A site that mixes oily side chains with charged and polar ones poses a chemical problem: a binder has to cover the hydrocarbon while giving partners to any polar groups it cuts off from water. The site here lies on an anti-sigma factor antagonist, and the binder is an 84-residue helical miniprotein. All structures and changes in binding below are computed, and none comes from an experiment.

Target sequence: MSPRYGTRFADTGATATLLRITTTTGSGAARIVHLNGQVDQDQRLRLESALERAVADRPPRLVVDLAGLGFCDSTGLNALLKTRIAARAAGLPLVLAAPTSQTRRLLEITGADEVFTIYDSVRAALADTAAHTE

Starting binder sequence: PLINSEYLNLALAFLPDEGGDPEEELRSAFERMAKAPQKYFSPSVRRARERFASASPEEQERMIQEAREELRAQRAYIRSLKNQ

Modelled complex:
Amino acid sequence: MSPRYGTRFADTGATATLLRITTTTGSGAARIVHLNGQVDQDQRLRLESALERAVADRPPRLVVDLAGLGFCDSTGLNALLKTRIAARAAGLPLVLAAPTSQTRRLLEITGADEVFTIYDSVRAALADTAAHTE
Amino acid sequence: PLINSEYLNLALAFLPDEGGDPEEELRSAFERMAKAPQKYFSPSVRRARERFASASPEEQERMIQEAREELRAQRAYIRSLKNQ
């Protein structure tokens, strides 16, 4: 369950984990990292480690799925920017998919929307096999 | 990371879905954060909100202005990445 300020947590979180990170493989062998929950400074190391491993695996393409990320602050943004730098150094196309309105607004306010390719859905990200236009 | 202010991080999470100039919207974000119902917050978020809410109006204004300066610096950093 992702909190919003002024929104009650669901009491059914059995693991008490605020961020769940899973990885799947999509069309074209694209690596998809799914973020579910929330990201603040307490999740920094887990998030950075997962993204770092995804880059190190050198998939043909990396998609970060933001659909389940209900809360994201600059900790999450900085992890994404760090990952962008590493992906570019490795020649790895990196795109973002399905940001919530809160996360999209964070990207817009900081100007990060100008340095990432962002799709409205994971399906759209996987359908676009064109070269990354950053 | 350039954005390391606990208050700026929280204020960004309270930005409206649509709006104008980001720096002008930070005041509204801080005000929204301070007025949000406190049904459920993490300990670090709760402490930051309480510190802002308990600060004098002058201190709150300084915190907002510092957040604007940090946002400006973060935007400049991100713009510099476009050339990499």

Mutations are always in the binder, and target residues are labelled as such. Each mutant is made from and compared with the reference, the best design so far, which is initially the starting binder.

## Positions 20 and 53

Q: Loop residue G20 only grazes target R105, and A53 in helix 3 has no lasting target contact. What do G20S and A53L do?

A: Together they are predicted to strengthen binding, and this mutant becomes the reference. Neither new side chain holds the target, but the binder shifts: L2 meets target L81, L12 meets target D73, and N9 gains a hydrogen bond to the backbone of target S74. The benefit seems indirect and cannot be assigned to either mutation.

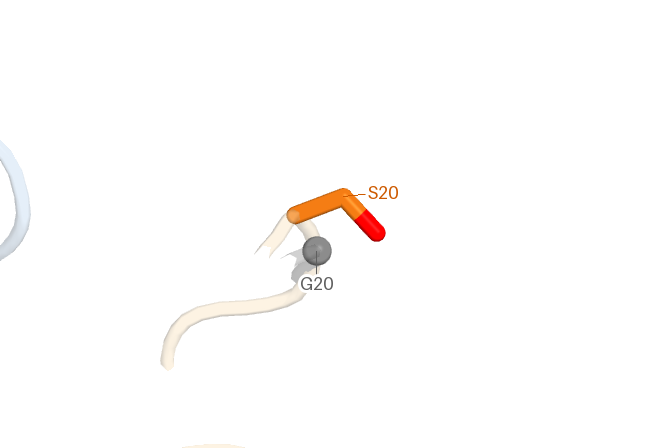
G20S, with no target residue near enough to draw; close-ups show old side chains in gray, new ones in orange and target residues in blue. Each close-up shows one of several predicted models, with close polar atoms joined by dashes; the text follows the consensus of the predictions, so the two can differ.

## Positions 17 and 18

Q: The acidic loop residues D17 and E18 both brush target R105. What happens with D17S and E18F?

A: Predicted binding weakens, so both are dropped. S17 still skims target R105, while F18 finds no stable partner. L12 leaves target D73, and L71 leaves target T110. Removing negative charge near an arginine may contribute.

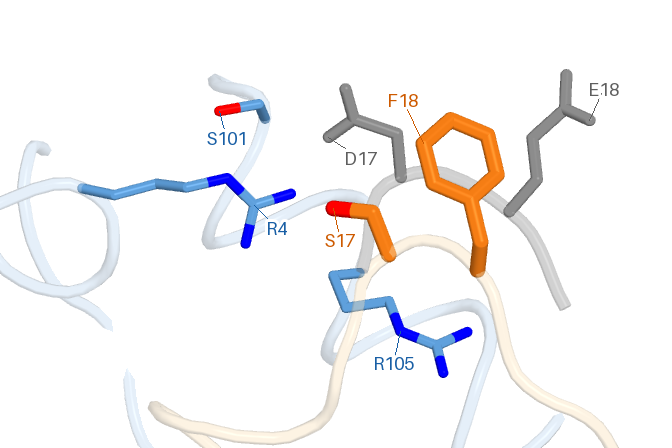
D17S and E18F with target R4, S101 and R105.

## Positions 9 and 82

Q: N9 in helix 1 lies against target D73 and hydrogen-bonds to target S74. K82 in helix 4 rests on target E114 and V115, forming a salt bridge with the glutamate. How do N9Q and K82R fare?

A: The pair is predicted to weaken binding and is not kept. R82 preserves the lysine's contacts, and R79 gains a salt bridge to target E114. However, the binder moves, and Q9 touches target S74 without hydrogen bonding. Glutamine's extra carbon probably misplaces the amide, although this mutation is not tested alone.

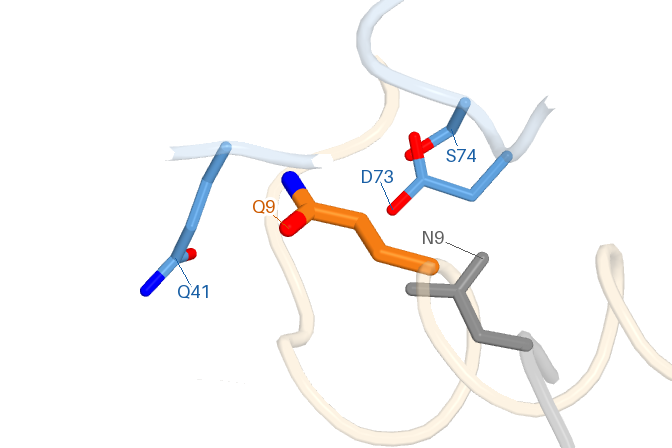
N9Q with target Q41, D73 and S74.

## Positions 4 and 12

Q: Loop residue N4 hydrogen-bonds to target Q41. L12 in helix 1 covers target D73 and L106, and its backbone bonds to target Q102. What follows from N4T and L12D?

A: Binding is expected to weaken, and the reference stands. T4 hydrogen-bonds to target N78 and D12 to target S74, but the binder shifts. L15 and E25 lose target R105, and L71 loses target I109. A carboxylate plausibly suits the neighborhood of target L106 and acidic D73 less well than leucine does.

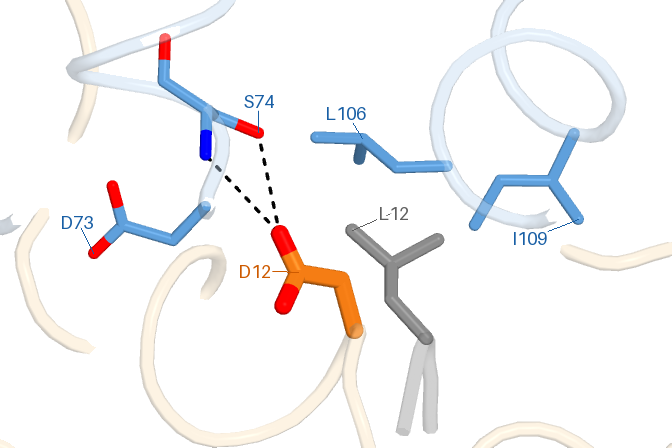
L12D with target D73, S74, L106 and I109.

## Position 75

Q: R75 in helix 4 lies on target T110 and hydrogen-bonds to the backbone of target I109. What is the effect of R75K?

A: This single mutation is predicted to weaken binding and is discarded. K75 still touches target T110, but the hydrogen bond disappears, as do the contacts of L15 with target R105 and L71 with target T110. Since the charge is unchanged, arginine's reach and hydrogen-bonding geometry are probably what matter.

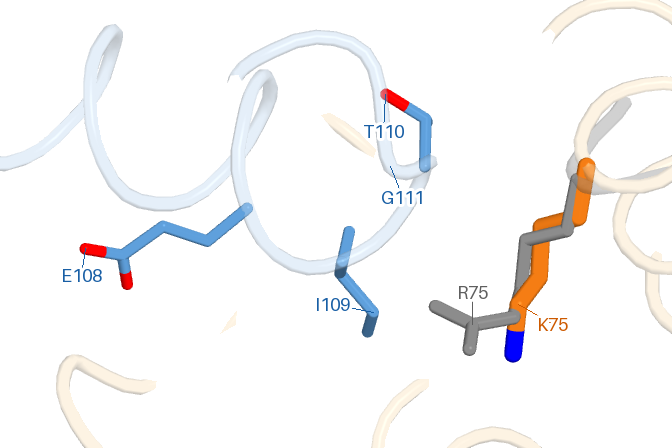
R75K with target E108, I109, T110 and G111.

## Position 40

Q: Y40, in a loop, rests against target Q38. What does removing its hydroxyl through Y40F do?

A: Predicted binding hardly changes, and tyrosine stays. F40 settles against target R8 and F9, apparently trading one peripheral contact for others of similar worth.

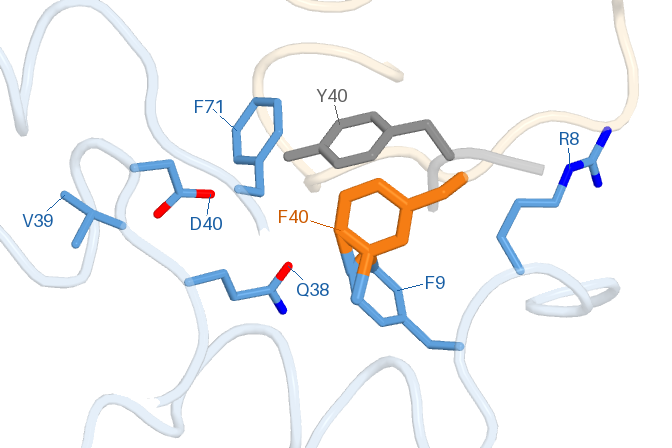
Y40F with target R8, F9, Q38, V39, D40 and F71.

## Positions 17 and 81

Q: D17 sits at the fringe of target R105, and the backbone of binder L81 in helix 4 hydrogen-bonds to target R84. What about D17I with L81A?

A: The mutant is predicted to weaken binding greatly and is set aside. I17 contacts target S101, while A81 loses the hydrogen bond and scarcely reaches target R84. Leucine's bulk may help seat the helix end, and an oily residue may suit the loop poorly, but these small contact changes do not explain so large a loss.

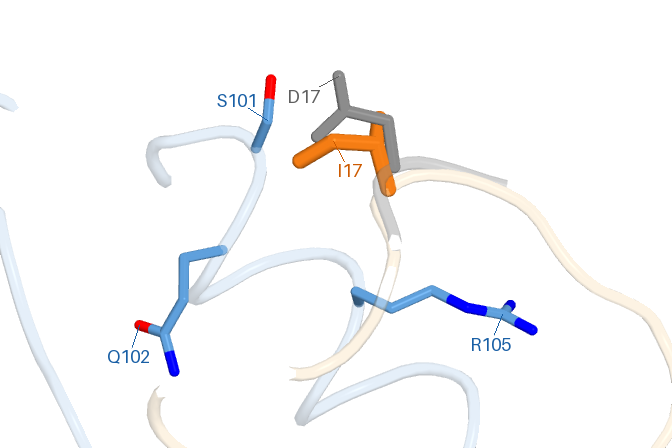
D17I with target S101, Q102 and R105.

## Positions 4 and 42

Q: In the binder's loops, N4 hydrogen-bonds to target Q41 and S42 to target D40. How does the design respond to N4H and S42K?

A: Binding is predicted to stay about the same, so neither is adopted. K42 forms a salt bridge with target D40, while H4 has no lasting contact and L12 leaves target D73. Gains and losses may cancel.

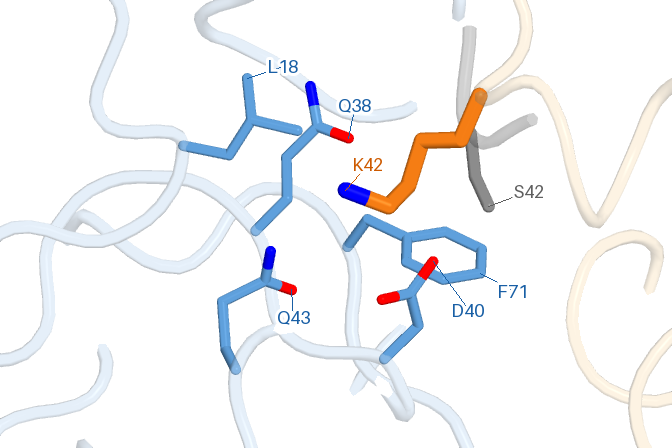
S42K with target L18, Q38, D40, Q43 and F71.

## Position 44

Q: S44 in helix 3 makes no persistent contact with the target. What does S44R change?

A: It is predicted to strengthen binding and is carried into the new reference. R44 lies along target D40 and Q41 and forms salt bridges with target D40 and D42. Elsewhere E25 meets target I109, while S42 loses its bond to target D40 and L12 leaves target D73. The long, positive side chain likely helps by reaching an acidic patch that serine cannot.

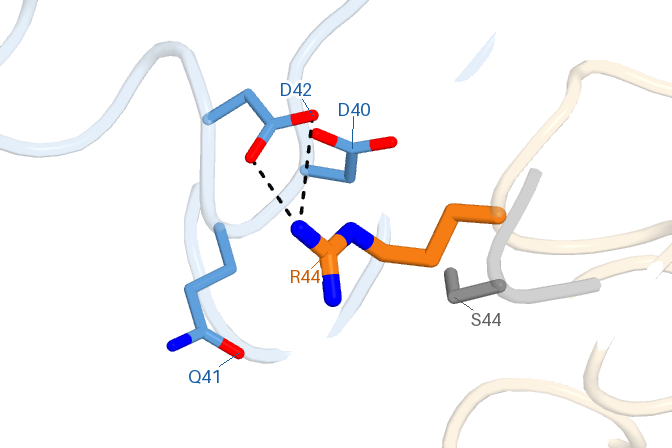
S44R with target D40, Q41 and D42.

## Positions 40 and 82

Q: Y40 now only grazes target F9, while K82 retains its contacts with target E114 and V115. Where do Y40S and K82W lead?

A: Computed binding is essentially unchanged, and the reference remains. S40 has no stable contact, and W82 covers the same target residues as lysine without the salt bridge. That bridge may be dispensable, although new hydrogen bonds from N4 to target Q41 and S42 to target D40 could mask a cost.

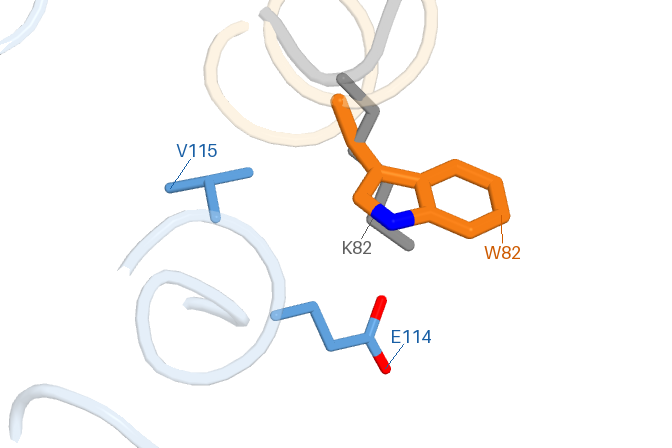
K82W with target E114 and V115.

## Position 41

Q: Loop residue F41 makes glancing contact with target F9. What comes of adding a hydroxyl through F41Y?

A: No real change in binding is predicted, and F41 is retained. Y41 has no regular target partner, though L12 regains target D73. The ring appears to contribute little to the interface.

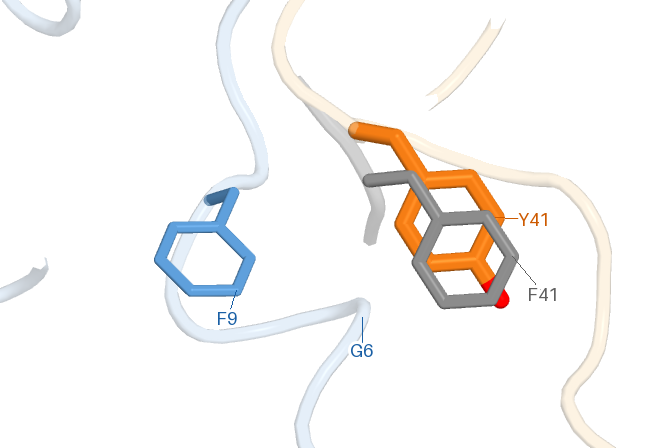
F41Y with target G6 and F9.

## Positions 18 and 44

Q: E18 brushes target R105, and R44 pairs with target D40 and D42. What results from E18D and R44L?

A: The combination is predicted to weaken binding and is dropped. D18 has no stable contact, and L44 turns to target Q38 and F71. The binder shifts, breaking the hydrogen bonds from N9 to target S74 and L12 to target Q102. Losing the salt bridges is a likely cause, consistent with S44R, but E18D may share responsibility.

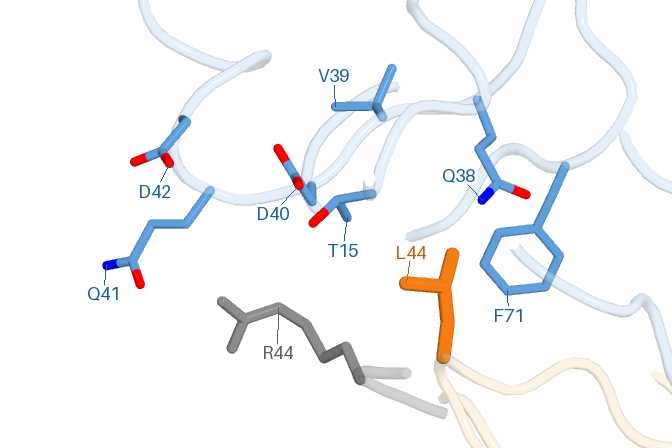
R44L with target T15, Q38, V39, D40, Q41, D42 and F71.

## Positions 71 and 81

Q: In helix 4, L71 sits on target I109 and T110, while binder L81 touches target I85 and bonds through its backbone to target R84. What do L71N and L81R do?

A: Weaker binding is predicted, so both leucines stay. N71 hydrogen-bonds to the backbone of target I109 but gives up leucine's packing. R81 keeps the backbone bond and loses target I85. Polar groups probably replace hydrocarbon poorly beside these isoleucines, though the separate costs are unknown.

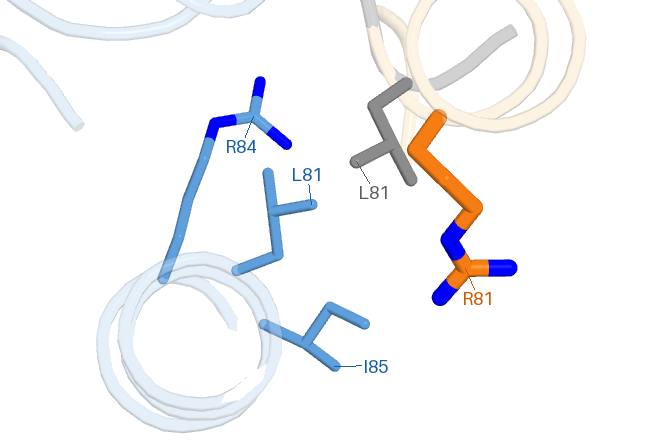
Binder mutation L81R with target L81, R84 and I85.

## Positions 7 and 8

Q: In helix 1, Y7 has no lasting target contact and L8 just reaches target S74. How do Y7W and L8F perform?

A: They are predicted to strengthen binding, and both enter the reference. F8 rests against target S74, while W7 stays off the target. N4 gains a hydrogen bond to target S74, L12 meets target D73 and V45 meets target F71, although E25 loses target I109 and binder L81 loses its bond to target R84. The larger rings may seat helix 1 better, but neither can be credited alone.

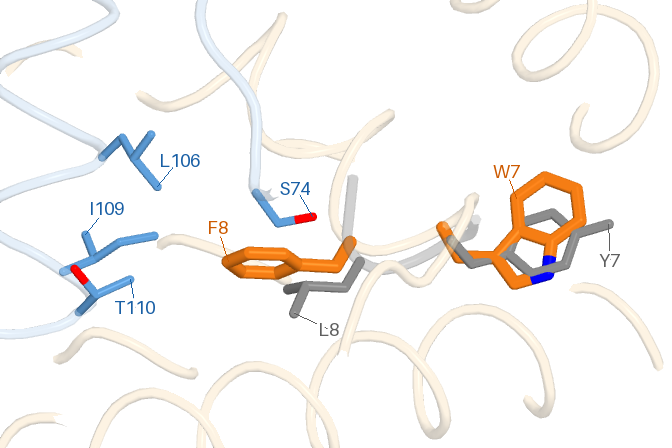
L8F and Y7W with target S74, L106, I109 and T110.

## Position 16

Q: The backbone of loop residue P16 hydrogen-bonds to target R105. What happens with P16G?

A: Predicted binding holds about level, and proline is kept. G16 makes the same bond, suggesting that it does not need proline's ring. Farther away, K82 loses its packing against target E114.

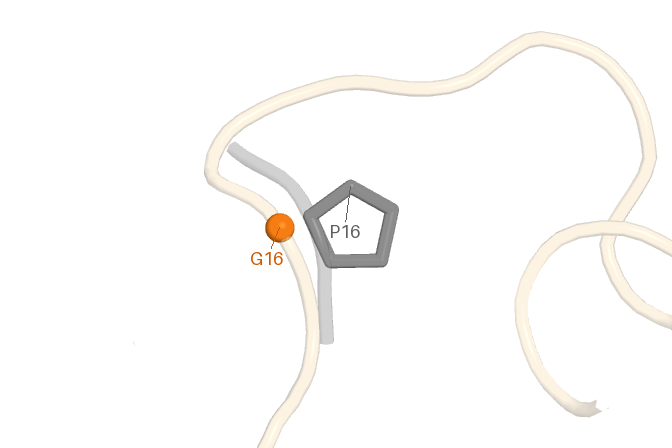
P16G, with no target residue near enough to draw.

## Position 17

Q: D17 still lies at the edge of target R105. What does lengthening it through D17E do?

A: The mutation is predicted to be about neutral and is not adopted. E17 only skims target S101 and R105. Either acid appears acceptable, but whether the charge is needed remains open, because D17S and D17I each come with another mutation.

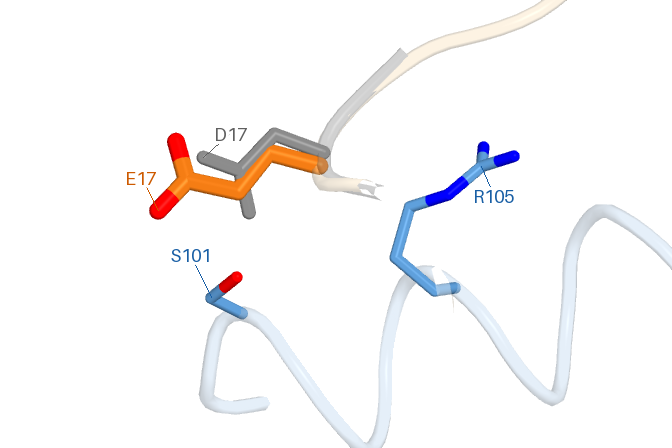
D17E with target S101 and R105.

## Positions 3 and 5

Q: In the N-terminal loop, the backbone of I3 hydrogen-bonds to target N78, and S5 has no regular partner. What is the result of I3V and S5N?

A: Little changes in predicted binding, and the reference stands. Neither V3 nor N5 holds the target, and Q74 also loses its hydrogen bond to target N78. Those bonds may be worth little.

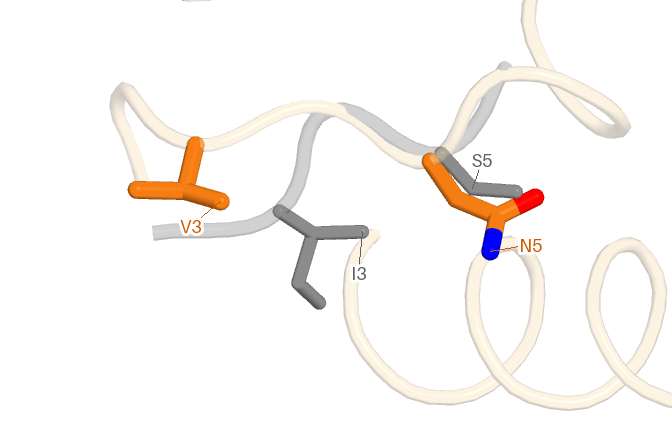
I3V and S5N, with the old binder laid onto the new pose and no target residue near enough to draw.

## What this target wants

The best design carries Y7W, L8F, G20S, S44R and A53L. It is predicted to bind far more strongly than the starting binder, with a confidently modelled interface.

Final binder sequence: PLINSEWFNLALAFLPDEGSDPEEELRSAFERMAKAPQKYFSPRVRRARERFLSASPEEQERMIQEAREELRAQRAYIRSLKNQ

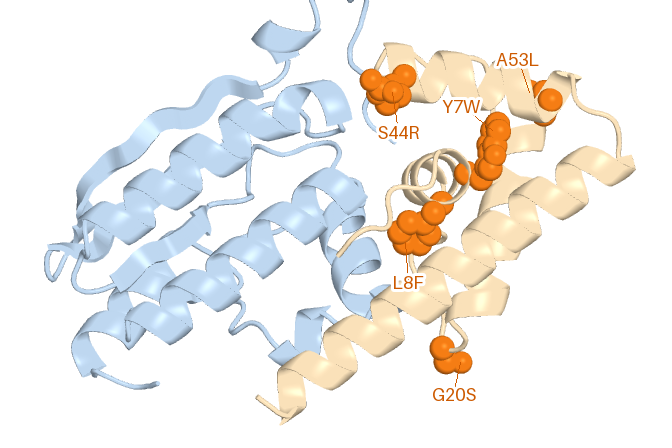
The final complex, with the target pale blue, the binder pale orange and side chains that differ from the start as orange spheres.

The predictions favor a nonpolar center with well-placed polar partners around it. Leucines at binder positions 12, 15, 71 and 81 cover target L106, I109 and I85, while I78, never mutated, lies against target L81, T110, A112 and V115. Around target S74, they favor a short amide at position 9 and an aromatic ring at 8, the latter tested only with W7.

The clearest evidence supports arginine at 44, facing target D40 and D42, and at 75, reaching the backbone of target I109. Positions 16, 40 and 41 appear more tolerant.

The predictions argue against lysine at 75 and, less certainly because the mutations are paired, against lengthening N9, putting polar or charged groups at 12, 71 or 81, shrinking L81, or stripping the acids from 17 and 18. A new hydrogen bond is not enough to favor a design that gives up nonpolar packing.